# A helical minibinder against a gamma-glutamyl-gamma-aminobutyrate hydrolase family protein

The starting design is a 66-residue minibinder that lays two helices against a gamma-glutamyl-gamma-aminobutyrate hydrolase family protein from Micrococcaceae.

Target sequence: MDQHPDSRPRIAVSFARTAASHPPHFAAELARLAARAAAGVEAAGGDAVVIDSASGEVFSAEDFDGVLILGGGDVDPARYGGNAAEPTVHGVDTRADETEIDLVVGAHELGKPVLGICRGLQLINVAFGGSLIEDLGKESVHRIHQEQAPMAVHKVGIEPDSILAGALGTGPVPVQSGHHQAVRRLGDRLHVVARADDGVVEAVELDRPDEGWLLAVQWHPEDEGSPEGQLAALMAPFVAACRVSARA

Starting binder: MTVEEVIEKFEKSLKRIIKSYEERKKEAEEDGDNNEDYLKFLKKLLEIRLKYAIKYYIKLLKKALQ

This is the structural model for those sequences.
């Protein structure tokens, strides 16, 4: 039996739109990426509800059928036992961290799908008790080291028995990348499903698929330079899972 | 799901939530650092997980009782 045509799952699409710690060019880039991600949700048949995690407004996972956490600034090292004085940590907004951790944990425990992009993967990892490498260093291939740089391009390999492989194949898959942090210790309940050639974790899912739907990628499928269809391929299974959640 | 299946799933979920907290707390204390902010975060994380897990399983139980 086909889904009802007006049964569009309400999906929180979260980023720290108004974080005071973000310089204007970064805020503009995040807004551009968020618009593309929201359009991807809509194109897949979801109702994208864009929320500002830095606003101070209280949001609850109970009000959504699924949650998508987008890119943004660094997660506060206090959330993973990291070095608070680390000089490379930037763009922190502790209200955005609190809001997005509550959304992720709430969605997961309520049986609602979670998708993460870039910061979203890192935030999800921390929300499940993991930790981060505070800075990959200036030799990293995961970003171009210049002001307002375009995305770097590199490849990822994908584990065959994953949601991600069902969407993109096992690789190598070219990706648009712009991050200086990465997973150090993996969070509880998470499983690595993609890595870059240097061993950096590039995607995670739940270790027990019968306990929910969760996918997060470290790169930017919503970037304009991404291979055609990559964003849509990720959004389709996510929105489908949200539709199942909406009927529950 | 039957009431019995809901109860089993709830018990399993609670055990995983509590075990995760205990393991992370133990690791943090064994490192011997003064990371009180991280320990406070771990406790907050436990509280969030429990809050939502309880809400979810109440919903499932009500549905099973219909």
């Amino acid at each position: 039996m086909d889904q009802h045509p007006d049964s569009r799952p309400r999906i929180a699409v979260s980023f720290a739109r108004t974080a005071a710690s973000h310089p204007p060019h970064f805020a503009a880039e995040l807004a551009r990426l968020a618009a593309r991600a929201a359009a991807g949700v809509e194109a897949a048949g979801g109702d994208a509800v864009v929320i500002d995690s830095a606003s101070g407004e209280v949001f609850s996972a109970e009000d959504f059928d699924g949650v998508l956490i987008l890119g943004g600034g660094d997660v506060d090292p206090a959330r993973y036992g990291g070095n608070a004085a680390e000089p490379t940590v930037h763009g922190v907004d502790t209200r955005a961290d609190e809001t997005e951790i509550d959304l992720v944990v709430g969605a997961h425990e309520l049986g609602k799908p979670v998708l993460g992009i870039c910061r979203g993967l890192q935030l999800i990892n921390v929300a499940f008790g993991g930790s981060l490498i505070e800075d990959l260093g200036k030799e990293s291939v995961h970003r171009i080291h210049q002001e307002q740089a375009p995305m770097a391009v590199h490849k990822v390999g994908i584990e065959p028995d994953s949601i991600l492989a069902g969407a993109l194949g096992t690789g190598p898959v070219p990706v648009q990348s712009g991050h200086h942090q990465a997973v150090r210790r993996l969070g509880d309940r998470l499983h690595v499903v993609a890595r870059a050639d240097d061993g950096v974790v590039e995607a995670v899912e739940l270790d027990r698929p019968d306990e929910g739907w969760l996918l997060a990628v470290q790169w930017h499928p919503e970037d304009e330079g991404s291979p055609e269809g990559q964003l849509a391929a990720l959004m389709a299974p996510f929105v489908a899972a949200c539709r199942v959640s909406a009927r529950a | 799901m039957t009431v019995e299946e809901v109860i089993e799933k709830f018990e399993k979920s609670l055990k995983r939530i509590i075990k995760s907290y205990e393991e992370r707390k133990k690791e943090a204390e064994e490192d011997g650092d003064n990371n009180e902010d991280y320990l406070k975060f771990l406790k907050k994380l436990l509280e969030i997980r429990l809050k939502y897990a309880i809400k979810y399983y109440i919903k499932l139980l009500k549905k099973a009782l219909q």

Binder helix 1 faces charged target loops, with R16 pairing with D207 and E211, and S20 and R24 meeting D188. Helix 2 runs from Y38, beside target R79–G81, past target V126 and A127, to Y52 and Y56 on the target helix bearing D102, V105 and E109. All structures and outcomes here are computed predictions for the interface, not measurements.

## The two helices and their flanking loops

The first variant is R24→T/I48→L. Binder R24 pairs with target D188 and hydrogen-bonds to the G129 backbone, close to the like-charged R185, while I48 touches V105. Introducing these swaps raises predicted affinity, and the variant becomes the running best. T24 retains only contact with G129, L48 extends to target I101 and D102, and binder R49 picks up D188. Broader contact or less repulsion could contribute, but neither swap is isolated.

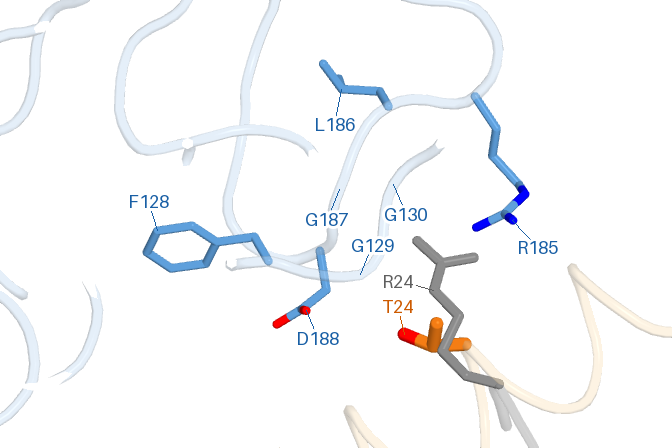
R24→T near target G129, R185 and D188, with the old side chain gray, the new one orange and target residues blue. These views use one predicted model apiece and draw its polar contacts as dashes; the text follows the consensus of the predictions, so the two can differ.

In R16→Y/I17→R/L48→H, the residues replaced are an arginine paired with target D207 and E211, an isoleucine grazing E109 and R189, and the new leucine. The expected effect on affinity is strongly detrimental. Y16 hydrogen-bonds to D188 and R189, R17 pairs with E109 but sits near R189, and H48 hydrogen-bonds to D102. These bonds apparently do not repay the lost salt bridges and nonpolar contact.

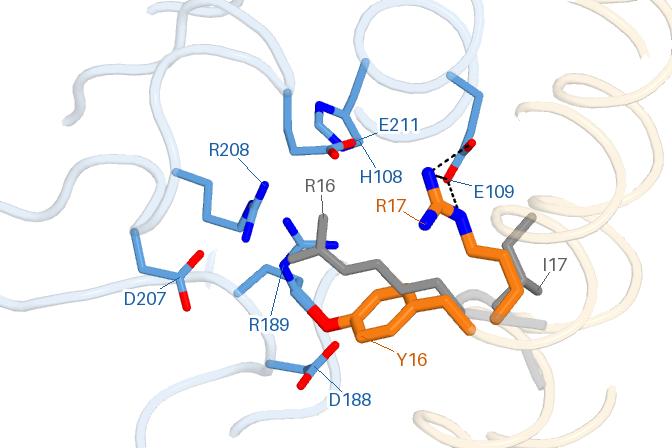
R16→Y/I17→R near target E109, R189, D207 and E211.

D31→E/Y52→F alters a salt bridge to target R185 and a ring that hydrogen-bonds to D102. The model gives essentially unaltered binding, so the running best stands. E31 keeps the bridge, and F52 still covers target G106, E109 and L110, suggesting that the hydroxyl is dispensable.

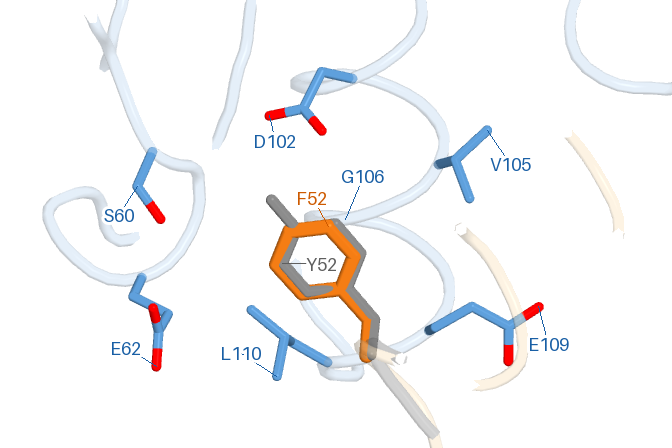
Y52→F near target D102, G106, E109 and L110.

Y38→Q/K44→R replaces a tyrosine lying along target R79–G81, hydrogen-bonded to G129 and R185, and a lysine paired with E98. These swaps leave predicted affinity about level and are not retained. R44 finds no lasting partner, but Q38 still meets Y80 and G81 and forms a backbone hydrogen bond with A78, which may compensate.

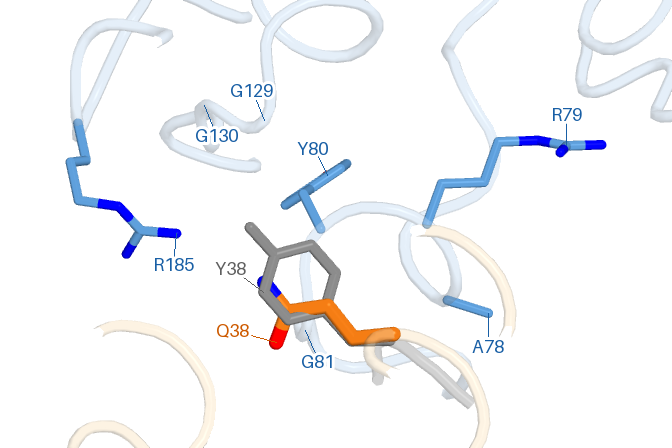
Y38→Q near target A78–G81 and R185.

## The middle of the interface and its neighbours

T24→R/L46→M/R49→H restores the original arginine beside target G129, changes a leucine with no steady target contact, and replaces an arginine that touches V105 and E109 and pairs with D188 near R189. The predicted effect is beneficial, making this the running best. H49 fits against target V105, E109 and F128 and hydrogen-bonds to E109, R189 and the A127 backbone. R24 regains D188, and M46 stays off the target. A compact, usually neutral histidine plausibly suits this mix of charges, though the gain belongs to all three swaps together.

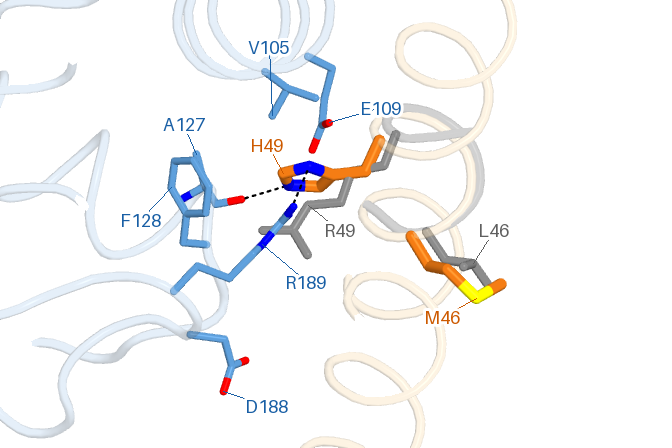
R49→H/L46→M, with target V105, E109, A127, F128 and R189.

R16→P/Y38→W changes the partner of target D207 and E211 and the tyrosine bonded to R185. Modelled binding is impaired. P16 touches only R189, and W38 meets Y80 and G81 but loses R79 and R185. Proline is a likely cause, since it carries no charge and strains a helix, but tryptophan may share the cost.

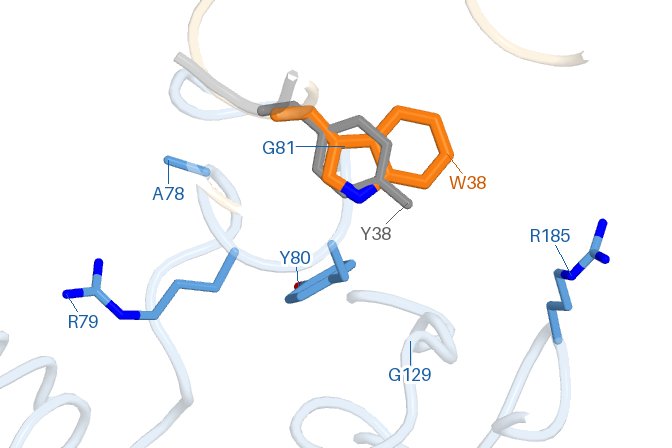
Y38→W near target R79–G81 and R185.

R16→D/Y38→D/L45→W changes those same two residues and the leucine resting on target A127. Predicted affinity falls sharply. The model cannot place this binder reliably, so contacts offer no explanation. On general grounds, D16 could repel the target's acids, and tryptophan may be too large for position 45.

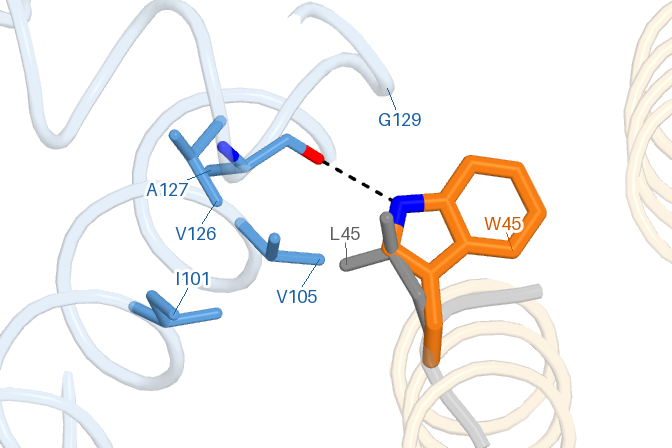
L45→W near target V105, V126 and A127.

In I17→F/S20→E/L45→A, binder I17 is a marginal contact, S20 hydrogen-bonds to target D188, and L45 covers A127. The expected effect is severely detrimental. F17 remains marginal, while E20 pairs with R189 but approaches the like-charged D188. A45 no longer holds the target, binder F41 loses I101 and V126, and H49 loses its bond to R189. Shrinking residue 45 may loosen the surrounding nonpolar patch.

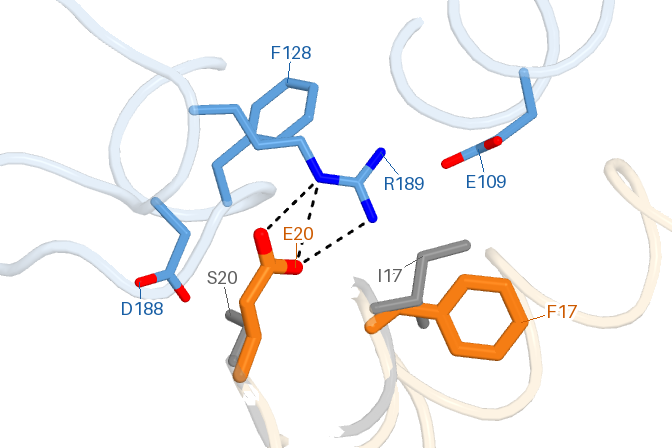
S20→E/I17→F near target E109, D188 and R189.

R16→K/Y38→F/K55→Q modifies the contacts with target D207 and E211, with R185, and with E62, which K55 holds by a salt bridge. Modelled binding is about the same, and the running best stays. K16 still pairs with E211, F38 lies along R79–G81, and Q55 hydrogen-bonds to E62. Each swap seems to preserve enough of the original chemistry.

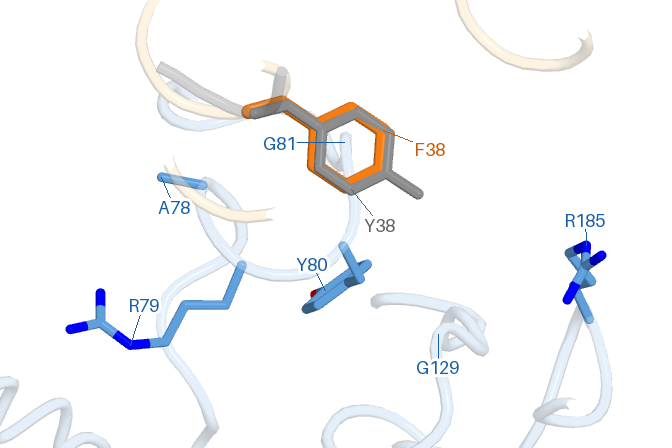
Y38→F near target R79–G81 and R185.

## Around target E109, D188 and V126

H49→N/Y56→K replaces the histidine bonded to target E109, A127 and R189 and the tyrosine covering E109, L110 and G111. The pair lowers predicted affinity. N49 touches only V105, K56 merely brushes the surface, and binder R16 trades D207 for E109. Losing either ring could account for the decline.

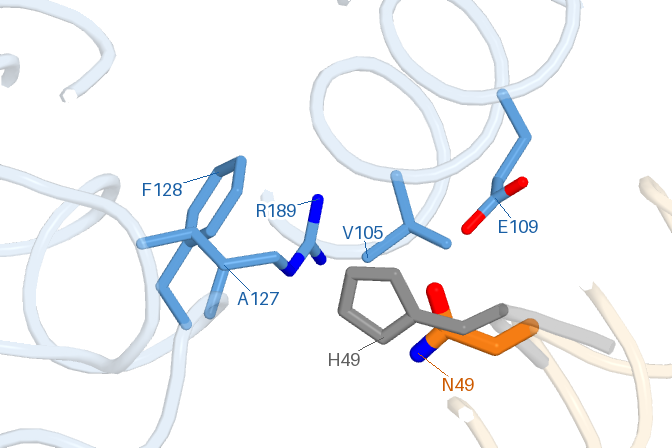
H49→N near target V105, E109, A127, F128 and R189.

S20→D/K55→A changes the hydrogen-bond partner of target D188 and the lysine touching E62 and L110. Little effect on affinity is expected, and neither swap is kept. D20 pairs with R189 while sitting near D188, so attraction and repulsion may cancel, and H49 loses its R189 bond. A55 leaves the target, suggesting that the E62 bridge adds little.

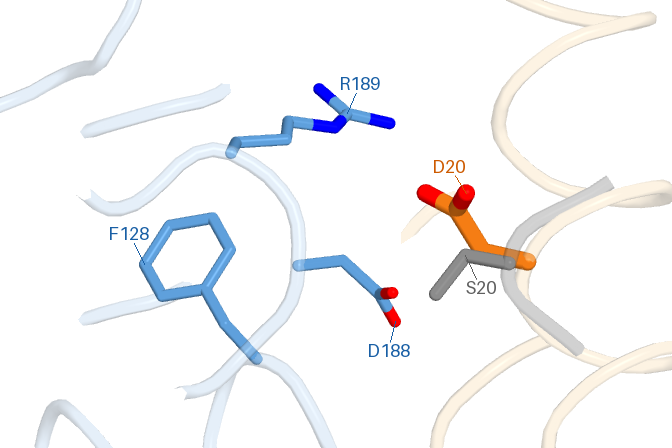
S20→D near target D188 and R189.

F41→K/L48→V/Y56→M replaces residues touching target R79, I101 and V126; I101, D102 and V105; and E109–G111, respectively. The model reports weaker binding. K41 meets only A78 and R79, V48 only V105, and M56 only L110. Reduced nonpolar coverage along helix 2 is the probable reason.

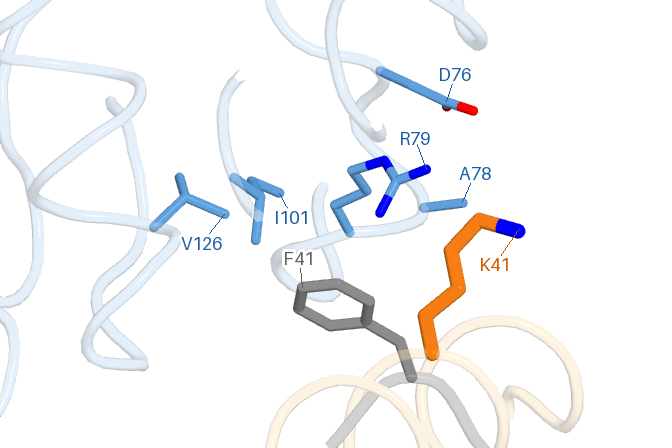
F41→K near target A78, R79, I101 and V126.

## The R208 loop and the D102 helix

K12→R/I17→V alters a lysine near target R208 and the isoleucine skimming E109 and R189. Predicted affinity holds steady, so the running best remains. R12 pairs with D210 and E211 but stays near R208, which may offset the gain. V17 is as peripheral as before.

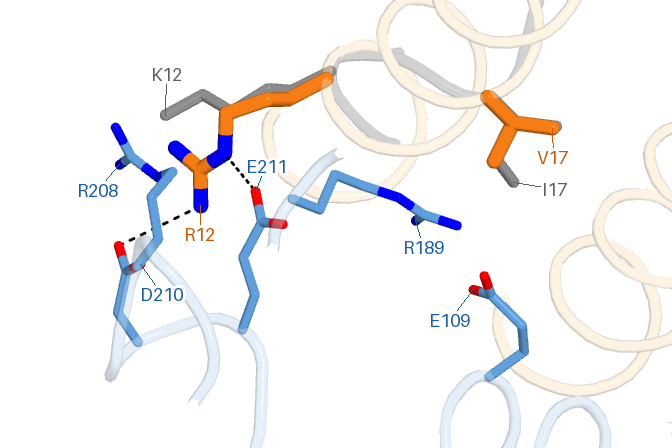
K12→R/I17→V near target E109, R189, R208, D210 and E211.

S20→D/L45→S/Y52→F changes the binder's contacts with target D188, A127 and D102. The expected effect is strongly detrimental. D20 again pairs with R189, F52 loses D102 and V105, and S45 hydrogen-bonds to the A127 backbone, while H49 loses its bonds to A127 and R189. Because S20→D and Y52→F each appeared in a neutral variant, L45→S is the likeliest cause. A small polar group seems a poor substitute for leucine here.

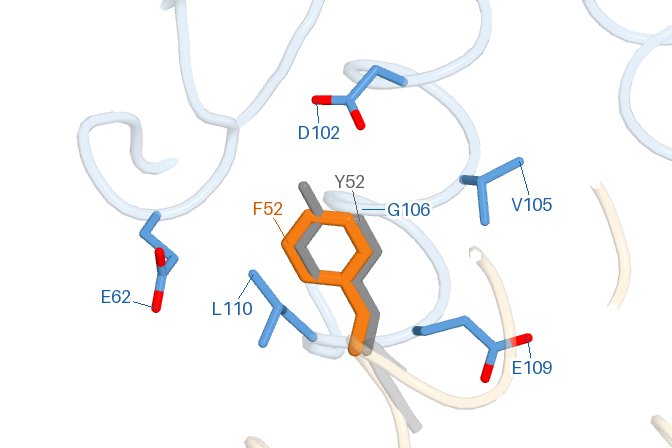
Y52→F near target D102, V105, G106, E109 and L110.

K12→E/L48→V reverses the charge beside target R208 and shortens the residue spanning I101, D102 and V105. Modelled binding is largely unaltered, and the variant is set aside. E12 pairs with R208 but nears E211, and V48 touches only V105. Unless the swaps offset each other, valine is tolerated, which points to positions 41 and 56 for the loss with F41→K/L48→V/Y56→M.

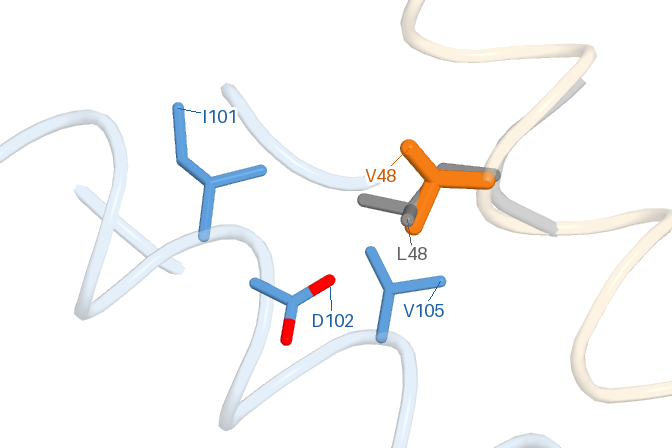
L48→V near target I101, D102 and V105.

L48→Q/K59→E replaces that same leucine and a lysine in faint contact with target A248. These swaps keep predicted affinity about where it was and are not adopted. Q48 exchanges nonpolar contact for a hydrogen bond to D102, and E59 stays clear of the target. Position 48 evidently need not be hydrophobic.

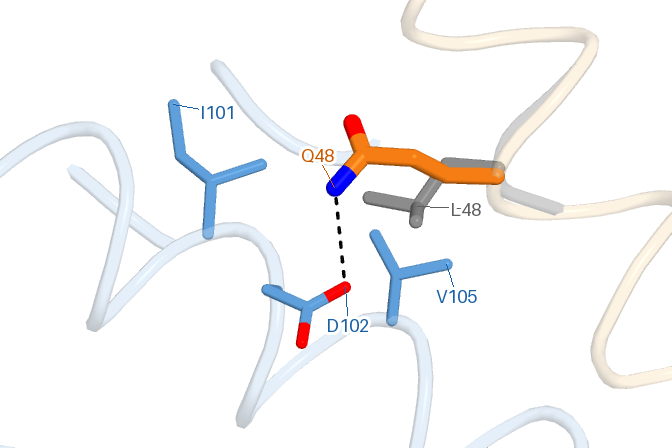
L48→Q near target I101, D102 and V105.

## What the predictions favor

The best design overall comes from T24→R/L46→M/R49→H. It differs from the start by L46→M/I48→L/R49→H, has a confidently modelled interface, and is predicted to bind better.

Final binder: MTVEEVIEKFEKSLKRIIKSYEERKKEAEEDGDNNEDYLKFLKKLMELHLKYAIKYYIKLLKKALQ

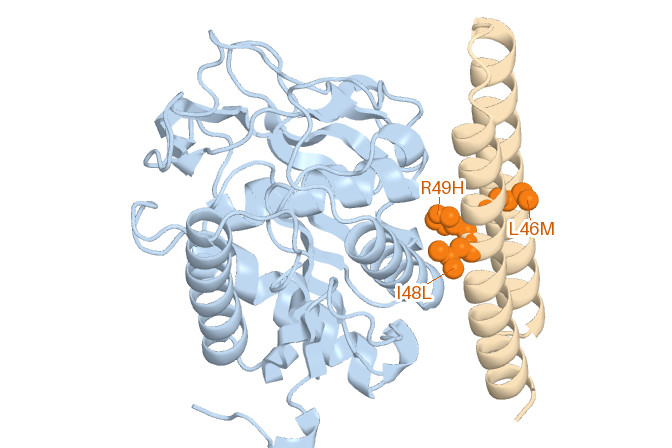
The final complex, with the target pale blue, the binder pale orange and side chains that differ from the start as orange spheres.

The predictions favor a well-covered surface under helix 2. The strongest case is for leucine at binder position 45, against target A127, since every variant replacing it fares far worse. They also favor phenylalanine at 41 against I101 and V126, histidine at 49 between E109 and R189, and tyrosine at 56 over E109–G111. Either tyrosine or phenylalanine serves at 52. On helix 1, arginine or lysine at 16 suits the acidic patch around target E211. All these preferences are inferred from combined swaps.

Binder positions 12, 20, 48 and 55 appear more forgiving, and 38 accepts tyrosine, phenylalanine or glutamine. The changes to avoid are shrinking or greatly enlarging residue 45, removing the positive charge at 16, and giving up the rings at 41, 49 and 56. Extra salt bridges at 12 or 20 bring no predicted gain, probably because the target's acidic and basic side chains lie so close together.